Side-chain replacements in a nanobody against YigI

The target is the bacterial medium/long-chain acyl-CoA thioesterase YigI: MSEQADALLAHGREVLASQPFSVLVGTELAALSPGRAELRLAIRPDLQQQYGFLHGGVVSYMADNALTYAGGAAMAAPVVTSEYKINYLRPAIGEMLIARAECLSRGRQQAVVRCDVFVLKDGEEKLCAVAQGTIARMGEGS

The starting nanobody, numbered sequentially along its chain: QVQLQESGGGLVQAGGSLRLSCAASGSIDDSSYVGWYRQAPGKQREFVAISSRVSSGLAGSVKGRFTISRDNAKNTVYLQMNSLEPEDTAVYYCNVFTIDNSYWGQGTQVTVSA

Folding the sequences together gives this model.
Amino acid sequence: MSEQADALLAHGREVLASQPFSVLVGTELAALSPGRAELRLAIRPDLQQQYGFLHGGVVSYMADNALTYAGGAAMAAPVVTSEYKINYLRPAIGEMLIARAECLSRGRQQAVVRCDVFVLKDGEEKLCAVAQGTIARMGEGS
Amino acid sequence: QVQLQESGGGLVQAGGSLRLSCAASGSIDDSSYVGWYRQAPGKQREFVAISSRVSSGLAGSVKGRFTISRDNAKNTVYLQMNSLEPEDTAVYYCNVFTIDNSYWGQGTQVTVSA
């Protein structure tokens, strides 16, 4: 199983590196397996909003990207986020943002995926957002 | 259960080419990854190539030299190996996996002489 996770992680990292926005933001893929993904992002001042905590758009980007990775890996297919909802629970203040996604249900055409977003500060993770969404398989050629 | 059988291995001189085949006993799920892995003597099995229906990834050591492909009508996965080097010597295994299942072939020996 670990060599299969190595293969998916390597491929997922190549996809991430091909996304100019993810490169700009500095997102890292820490884990990937069918139906599970973990993204990490070091928190920097240029990602913050005017009151000094992480911009909600960055938190939402991390959730969206993690949902898409987990759903895509579950279906082994190109996918798009059909919809998701995010609840911001507290300001993200700390050193690192961690998004962990898990596929809850997978069919041929869609996956329902959950993502929990944590902020790491002083060795402790605190839940700062939760999301759930539908990840849809894109059309395919014969 | 899907059974996998590799073929196409053998002895080849450095710089040469081989094409490995992996025949599946049944249809390969549309939600599966297919891949090739190798194990050299005294080393852990390592990833070589992985593919979904529409995209593929290669280990850094084989980029530009190897290509993975699949023929769903024939339930067969291929690994085209070009510009072979002695360090490519290993037993090559085919694998198909999904969120639910993982199937391995028995392996085929590839030996690259200097």

All structures and binding effects described here are computed predictions, and none has been measured.

Design 1. V54Y, in the nanobody's CDR2, improves predicted binding. Valine touches only P78 in a target loop, whereas tyrosine covers both A77 and P78 and hydrogen bonds to the target's R137. The nanobody's Y33 also gains a hydrogen bond to the backbone of target A73. Aromatic rings sit well against proline, so the broader contact plausibly helps. This design becomes the parent sequence, on which further replacements are made and judged.

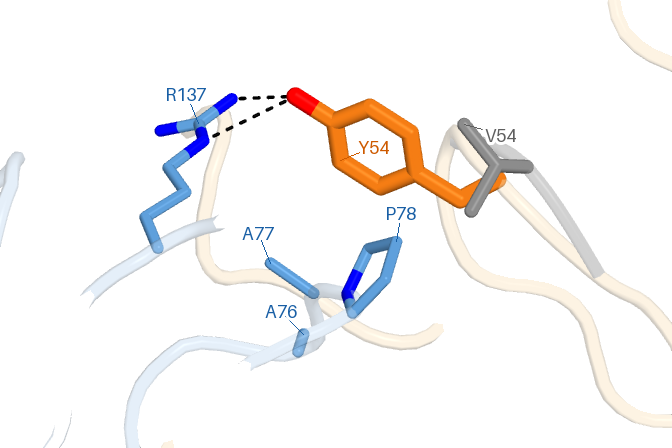
V54Y beside target A76, A77, P78 and R137, with the old side chain gray, the new one orange and target residues blue. Here and below, any dashes link polar atoms that lie close in one sampled model; the text follows the consensus of the predictions, so the two can differ.

Design 2. With S55H in CDR2, predicted affinity decreases. Serine hydrogen bonds to H11 on the target's N-terminal helix; histidine rests against H11, A77 and P78 but loses that bond. Contacts also shift elsewhere, and the salt bridge from framework R45 to target E3 disappears. The added surface apparently fails to make up for a small, well-placed hydroxyl, and S55 stays.

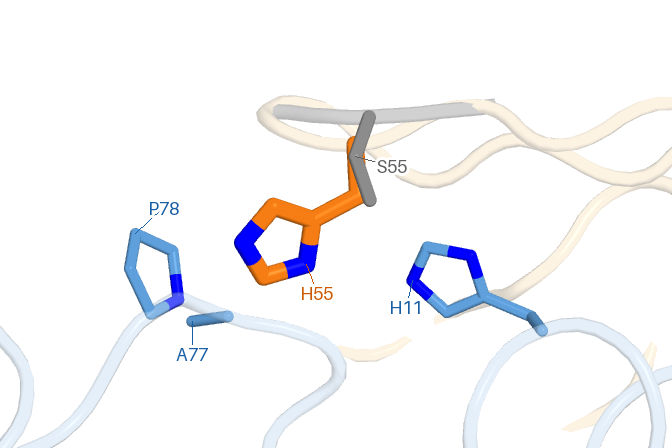
S55H with target H11, A77 and P78.

Design 3. The Y54Q design is predicted to bind more weakly than the parent sequence. Glutamine reaches the target's P78 and E140, but gives up tyrosine's contact with A77 and its hydrogen bond to R137. The bond from nanobody Y33 to target A73 goes too. A flexible amide is probably a poorer cover for this nonpolar loop than a flat ring, so tyrosine is kept.

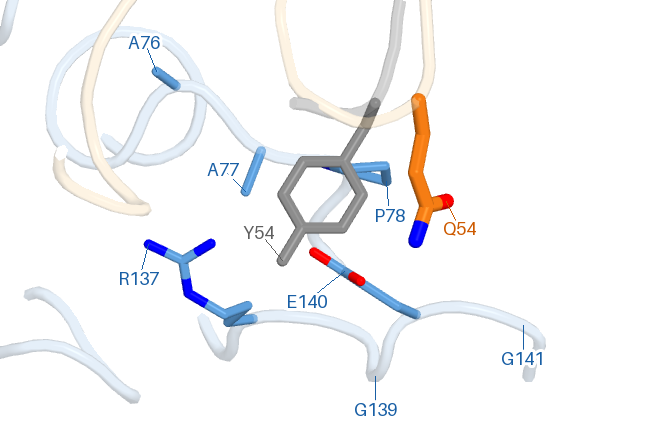
Y54Q among target A76, A77, P78, R137 and E140.

Design 4. I50Y, also in CDR2, is expected to hurt binding. Tyrosine meets the same target helix residues as isoleucine, A7 and L8, so its bulk brings no new partner. Although nanobody D29 gains a salt bridge to target R106, framework Y37 and R45 lose their hold on target E3, and F47 loses target A10. The larger ring may disturb how the helix sits against the framework. I50 is retained.

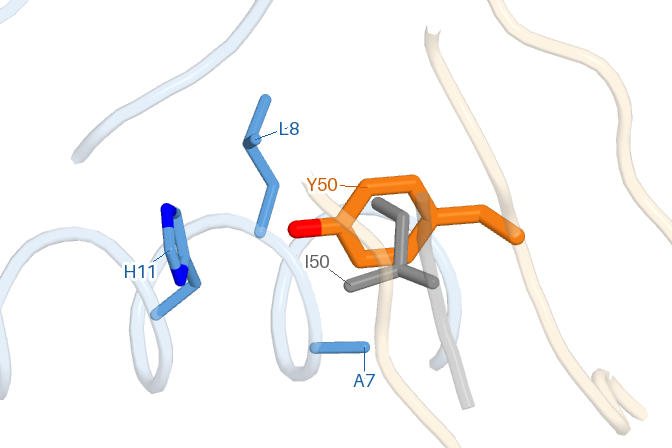
I50Y next to target A7, L8 and H11.

Design 5. Predicted affinity increases with S31Q in CDR1. Serine already touches the target's M75 and hydrogen bonds to R106. Glutamine preserves both interactions, lies against R106 and adds a hydrogen bond to the backbone of target G107. Its greater reach and an amide that can both donate and accept hydrogen bonds seem well suited to this site. Q31 joins Y54 in the parent sequence.

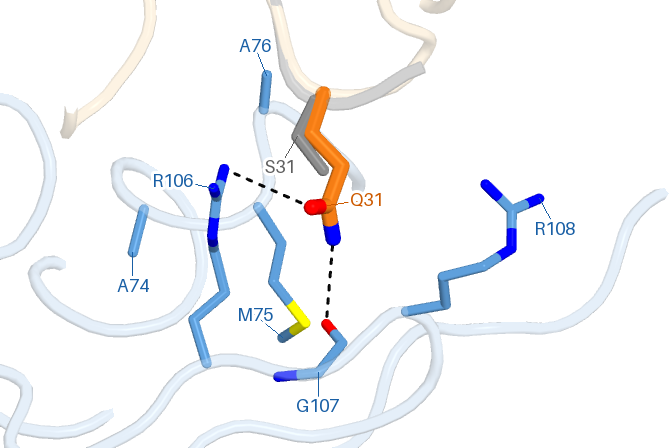
S31Q with target M75, R106, G107 and R108.

Design 6. Q31E sharply reduces predicted binding. Glutamate still touches the target's R106 and forms a salt bridge with R137, but the M75 contact and the hydrogen bonds to R106 and G107 are lost. Nearby arginines make an acid look attractive, yet a carboxylate cannot donate hydrogen bonds and is costly to remove from water. Either property could outweigh the new charge pair. Glutamine remains in place.

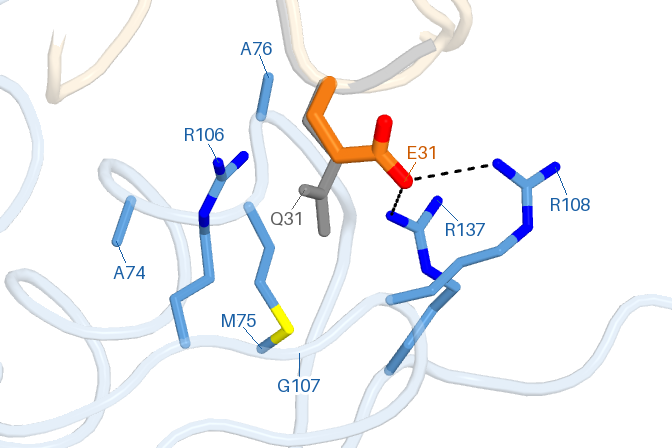
Q31E near target M75, R106, G107 and R137.

Design 7. Y54F leaves predicted binding essentially unchanged. Phenylalanine covers the target's A77 and P78 as tyrosine does, but has no hydroxyl to bond with R137. This comparison separates the two parts of tyrosine and suggests that the ring supplies most of the benefit, with the hydrogen bond adding little. The parent sequence keeps Y54.

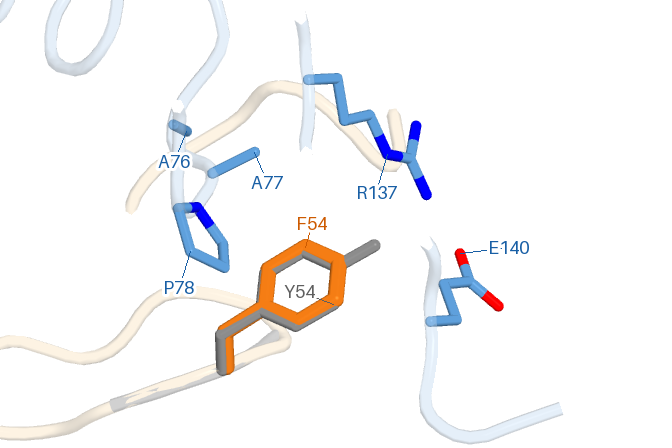
Y54F against target A77 and P78, with R137 and E140 also drawn.

Design 8. With Y33M in CDR1, the nanobody is far less likely to bind, by the model. Tyrosine touches the target's L8, A73 and A76 and hydrogen bonds to the A73 backbone, linking the N-terminal helix to a second stretch of the target. The methionine design yields no reliable binding arrangement, so its contacts cannot be described. A flexible chain may be unable to stand in for the rigid ring, and the replacement is dropped.

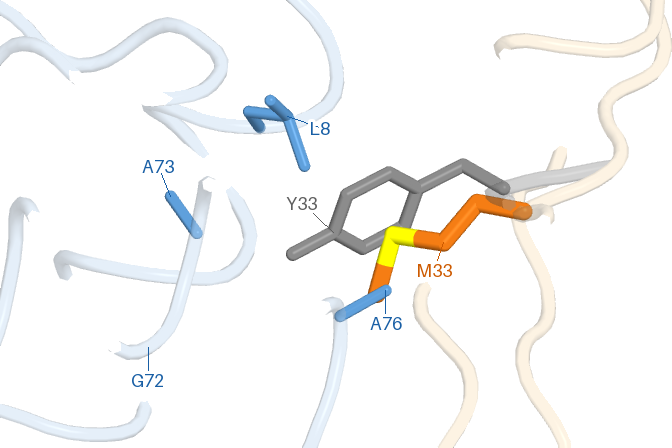
Y33M laid onto the earlier design's pose, with target L8, G72, A73 and A76.

Design 9. Y33I is expected to hurt binding severely. Again the model cannot place the nanobody with confidence, and nothing can be said to replace tyrosine's contacts with target L8, A73 and A76. Isoleucine is hydrophobic, but shorter, branched and without a hydroxyl. Taken with the methionine result, this suggests that nonpolar character alone is insufficient here. Y33 stays.

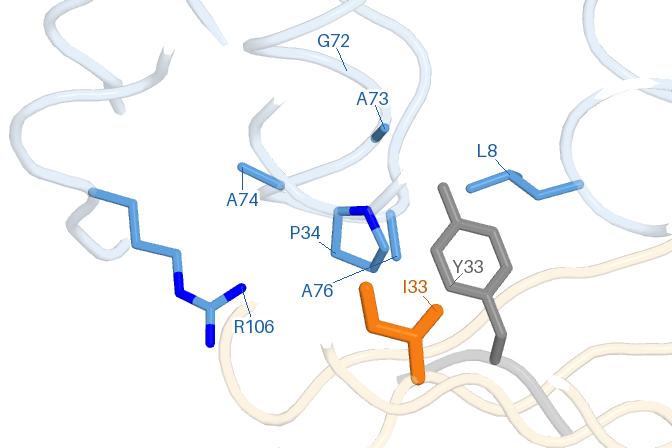
Y33I with target residues including L8, P34, A73 and A76.

Design 10. Predicted affinity decreases steeply with S55K. Lysine lies against the target's H11 without making serine's hydrogen bond. Both larger residues tried here lose that bond, which points to a preference for a compact polar side chain. Placing a positive charge at the interface without a partner may add to the cost, though the contacts alone do not explain so large a drop. Serine is kept.

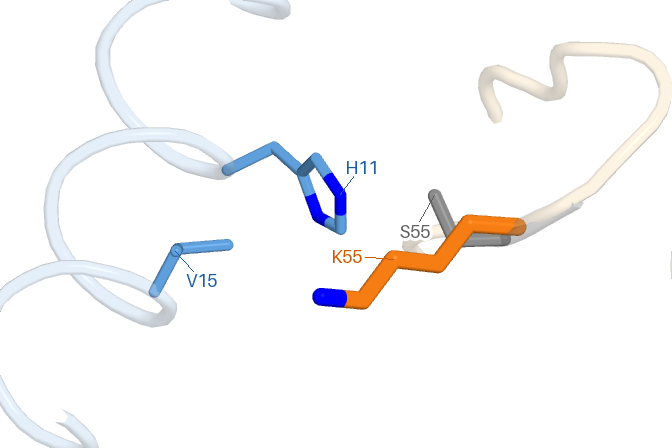
S55K beside target H11 and V15.

Design 11. S102I, in CDR3, makes no appreciable difference to predicted binding. Serine's hydrogen bond to the target's Q4 gives way to a packing contact with the same residue, and framework F47 picks up a contact with target D6. The gains and the loss may balance, or this position may simply contribute little. The replacement is not carried forward.

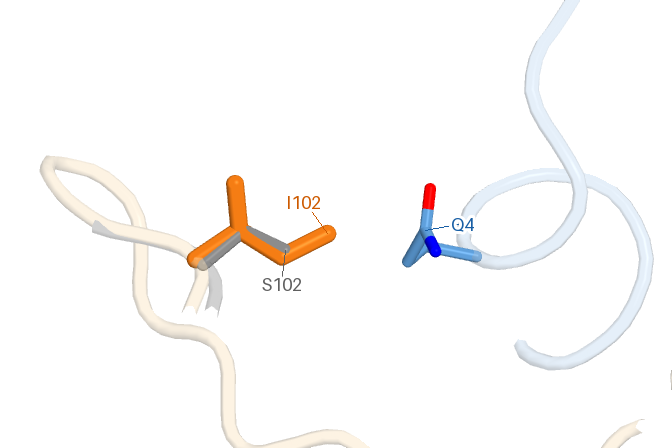
S102I next to target Q4.

Design 12. Y54T reduces predicted binding. Threonine touches only the target's P78, much as the original valine did, leaving A77 and R137 uncontacted. Other losses include the salt bridge from nanobody D30 to target R108 and the bond from nanobody Y33 to target A73. Valine, glutamine and threonine all miss A77, while both aromatic residues reach it, supporting the idea that a ring spanning the loop is what matters. Y54 is retained.

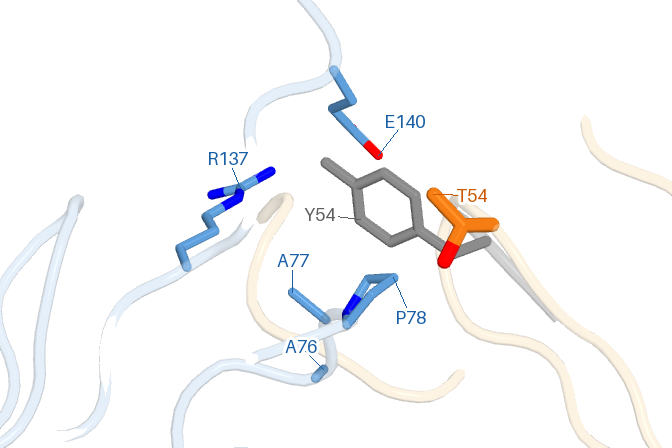
Y54T with target A76, A77, P78, R137 and E140.

Design 13. The G57T design, altered in CDR2, is predicted to bind more tightly. Glycine, which has no side chain, only grazes the target's H11. Threonine nestles against A10, H11 and E14 on the N-terminal helix and hydrogen bonds to the last two, while framework F47 gains a contact with target D6. A methyl group and a hydroxyl appear to fill unused space and satisfy polar neighbors at once. The parent sequence now carries Q31, Y54 and T57.

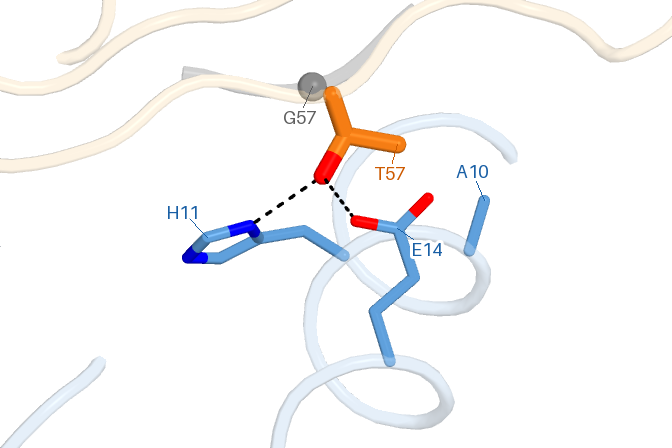
G57T facing target A10, H11 and E14.

Design 14. Predicted binding is greatly reduced by Y33S. The nanobody adopts a different pose, with serine touching the target's M96 instead of tyrosine's partners L8, A73 and A76. That contact belongs to another arrangement and should not be read as a gain at the original site. Serine offers a hydroxyl but none of the ring's bulk or reach, so tyrosine's shape seems important for seating the nanobody. Y33 remains.

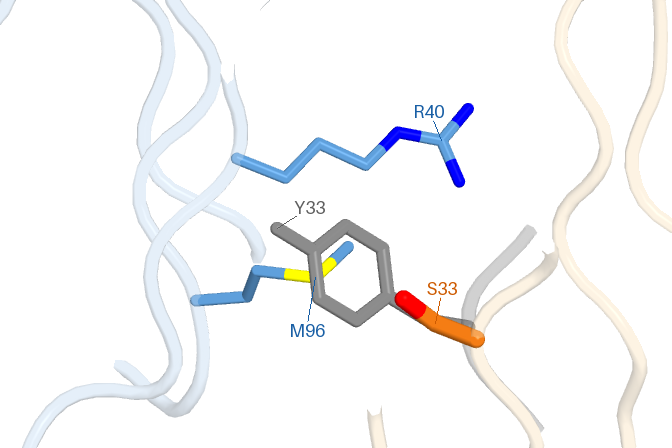
Y33S with target R40 and M96, the old nanobody laid onto the new pose.

Design 15. After R53K in CDR2, predicted affinity is about the same. Arginine forms a salt bridge with the target's E140; lysine loses it and sits near the like charge of target R137. Both changes look unfavorable, and the contacts do not explain the lack of a penalty, though water may screen the charges. The parent sequence keeps arginine.

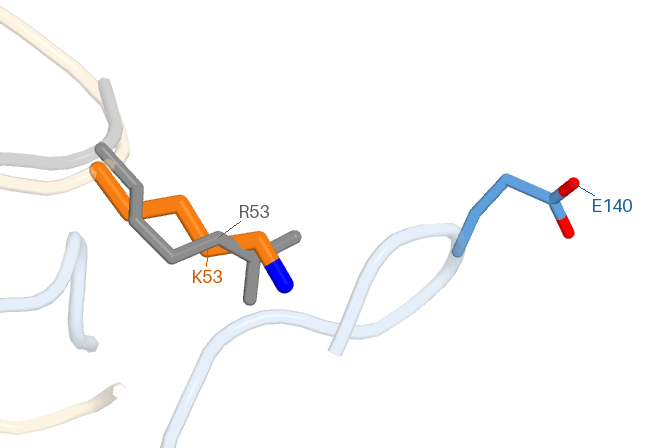
R53K with target E140.

Design 16. I99W, in CDR3, is expected neither to help nor to hurt. Isoleucine contacts the target's P34 and R106. Tryptophan leaves P34 and spreads over target A74, C103, S105 and R106, while the neighboring nanobody residue D100 loses its salt bridge to R106. The broader packing may be offset by these losses, so a larger footprint need not be an advantage. I99 stays.

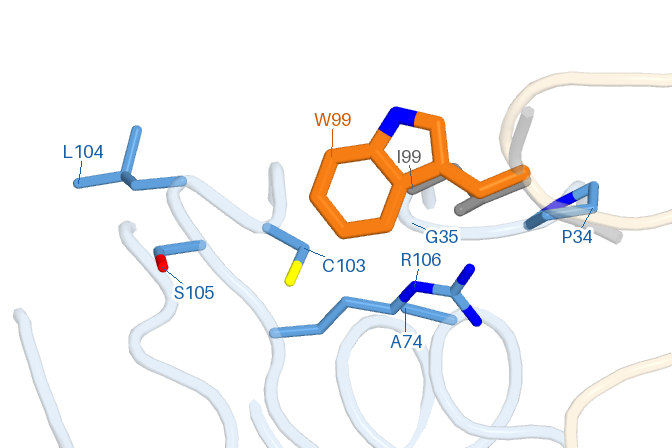
I99W among target P34, A74, C103, S105 and R106.

Design 17. R53N leaves predicted binding unchanged. Arginine's salt bridge to the target's E140 disappears, and asparagine makes no consistent contact with the target. Since both lysine and neutral asparagine give up this pairing at no evident cost, it probably contributes little. The parent sequence is left as it is.

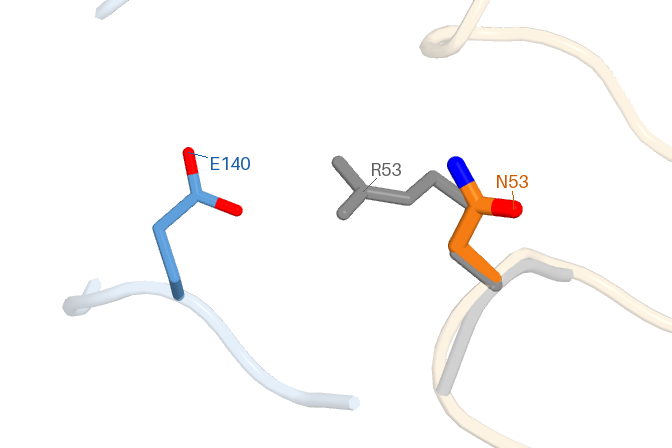
R53N with target E140.

The best design overall is design 13, carrying S31Q/V54Y/G57T. It is predicted to bind far more tightly than the starting nanobody, and its interface is modelled with confidence.

Its sequence is: QVQLQESGGGLVQAGGSLRLSCAASGSIDDQSYVGWYRQAPGKQREFVAISSRYSSTLAGSVKGRFTISRDNAKNTVYLQMNSLEPEDTAVYYCNVFTIDNSYWGQGTQVTVSA

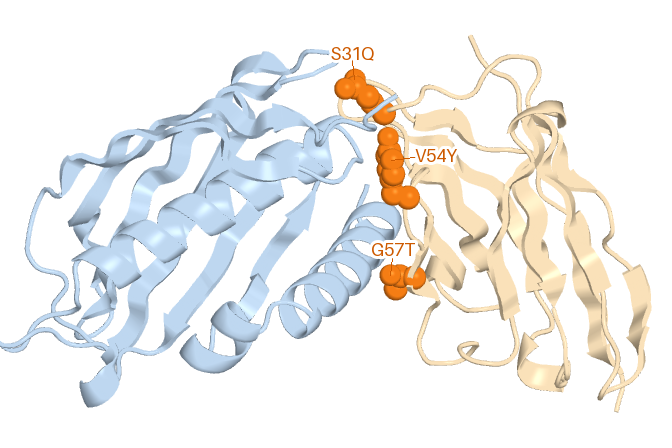
The final complex, with the target pale blue, the nanobody pale orange and the side chains that differ from the start as orange spheres.

For this target, the predictions favor aromatic rings at two nanobody positions. Position 33 needs tyrosine, among the residues tried, to span target L8, A73 and A76; methionine, isoleucine and serine all undermine the modelled complex. Position 54 needs a ring over target A77 and P78, with tyrosine and phenylalanine serving about equally well.

Along the target's N-terminal helix, the predictions favor compact side chains: isoleucine at nanobody position 50 against A7 and L8, serine at 55 bonding to H11, and threonine at 57 bonding to H11 and E14. Nanobody Y37, R45, F47 and K63 also contact this helix, though they were not themselves varied. At position 31, the preference is for neutral glutamine, which reaches the target's M75, R106 and G107 backbone.

The replacements to avoid are glutamate at 31, tyrosine at 50, histidine or lysine at 55, and any of the nonaromatic residues tried at 33 or 54. Positions 53, 99 and 102 tolerate the replacements tried without benefit. Predicted affinity rises where a side chain adds well-fitted contacts while preserving existing ones, and extra bulk or a new salt bridge is not enough by itself.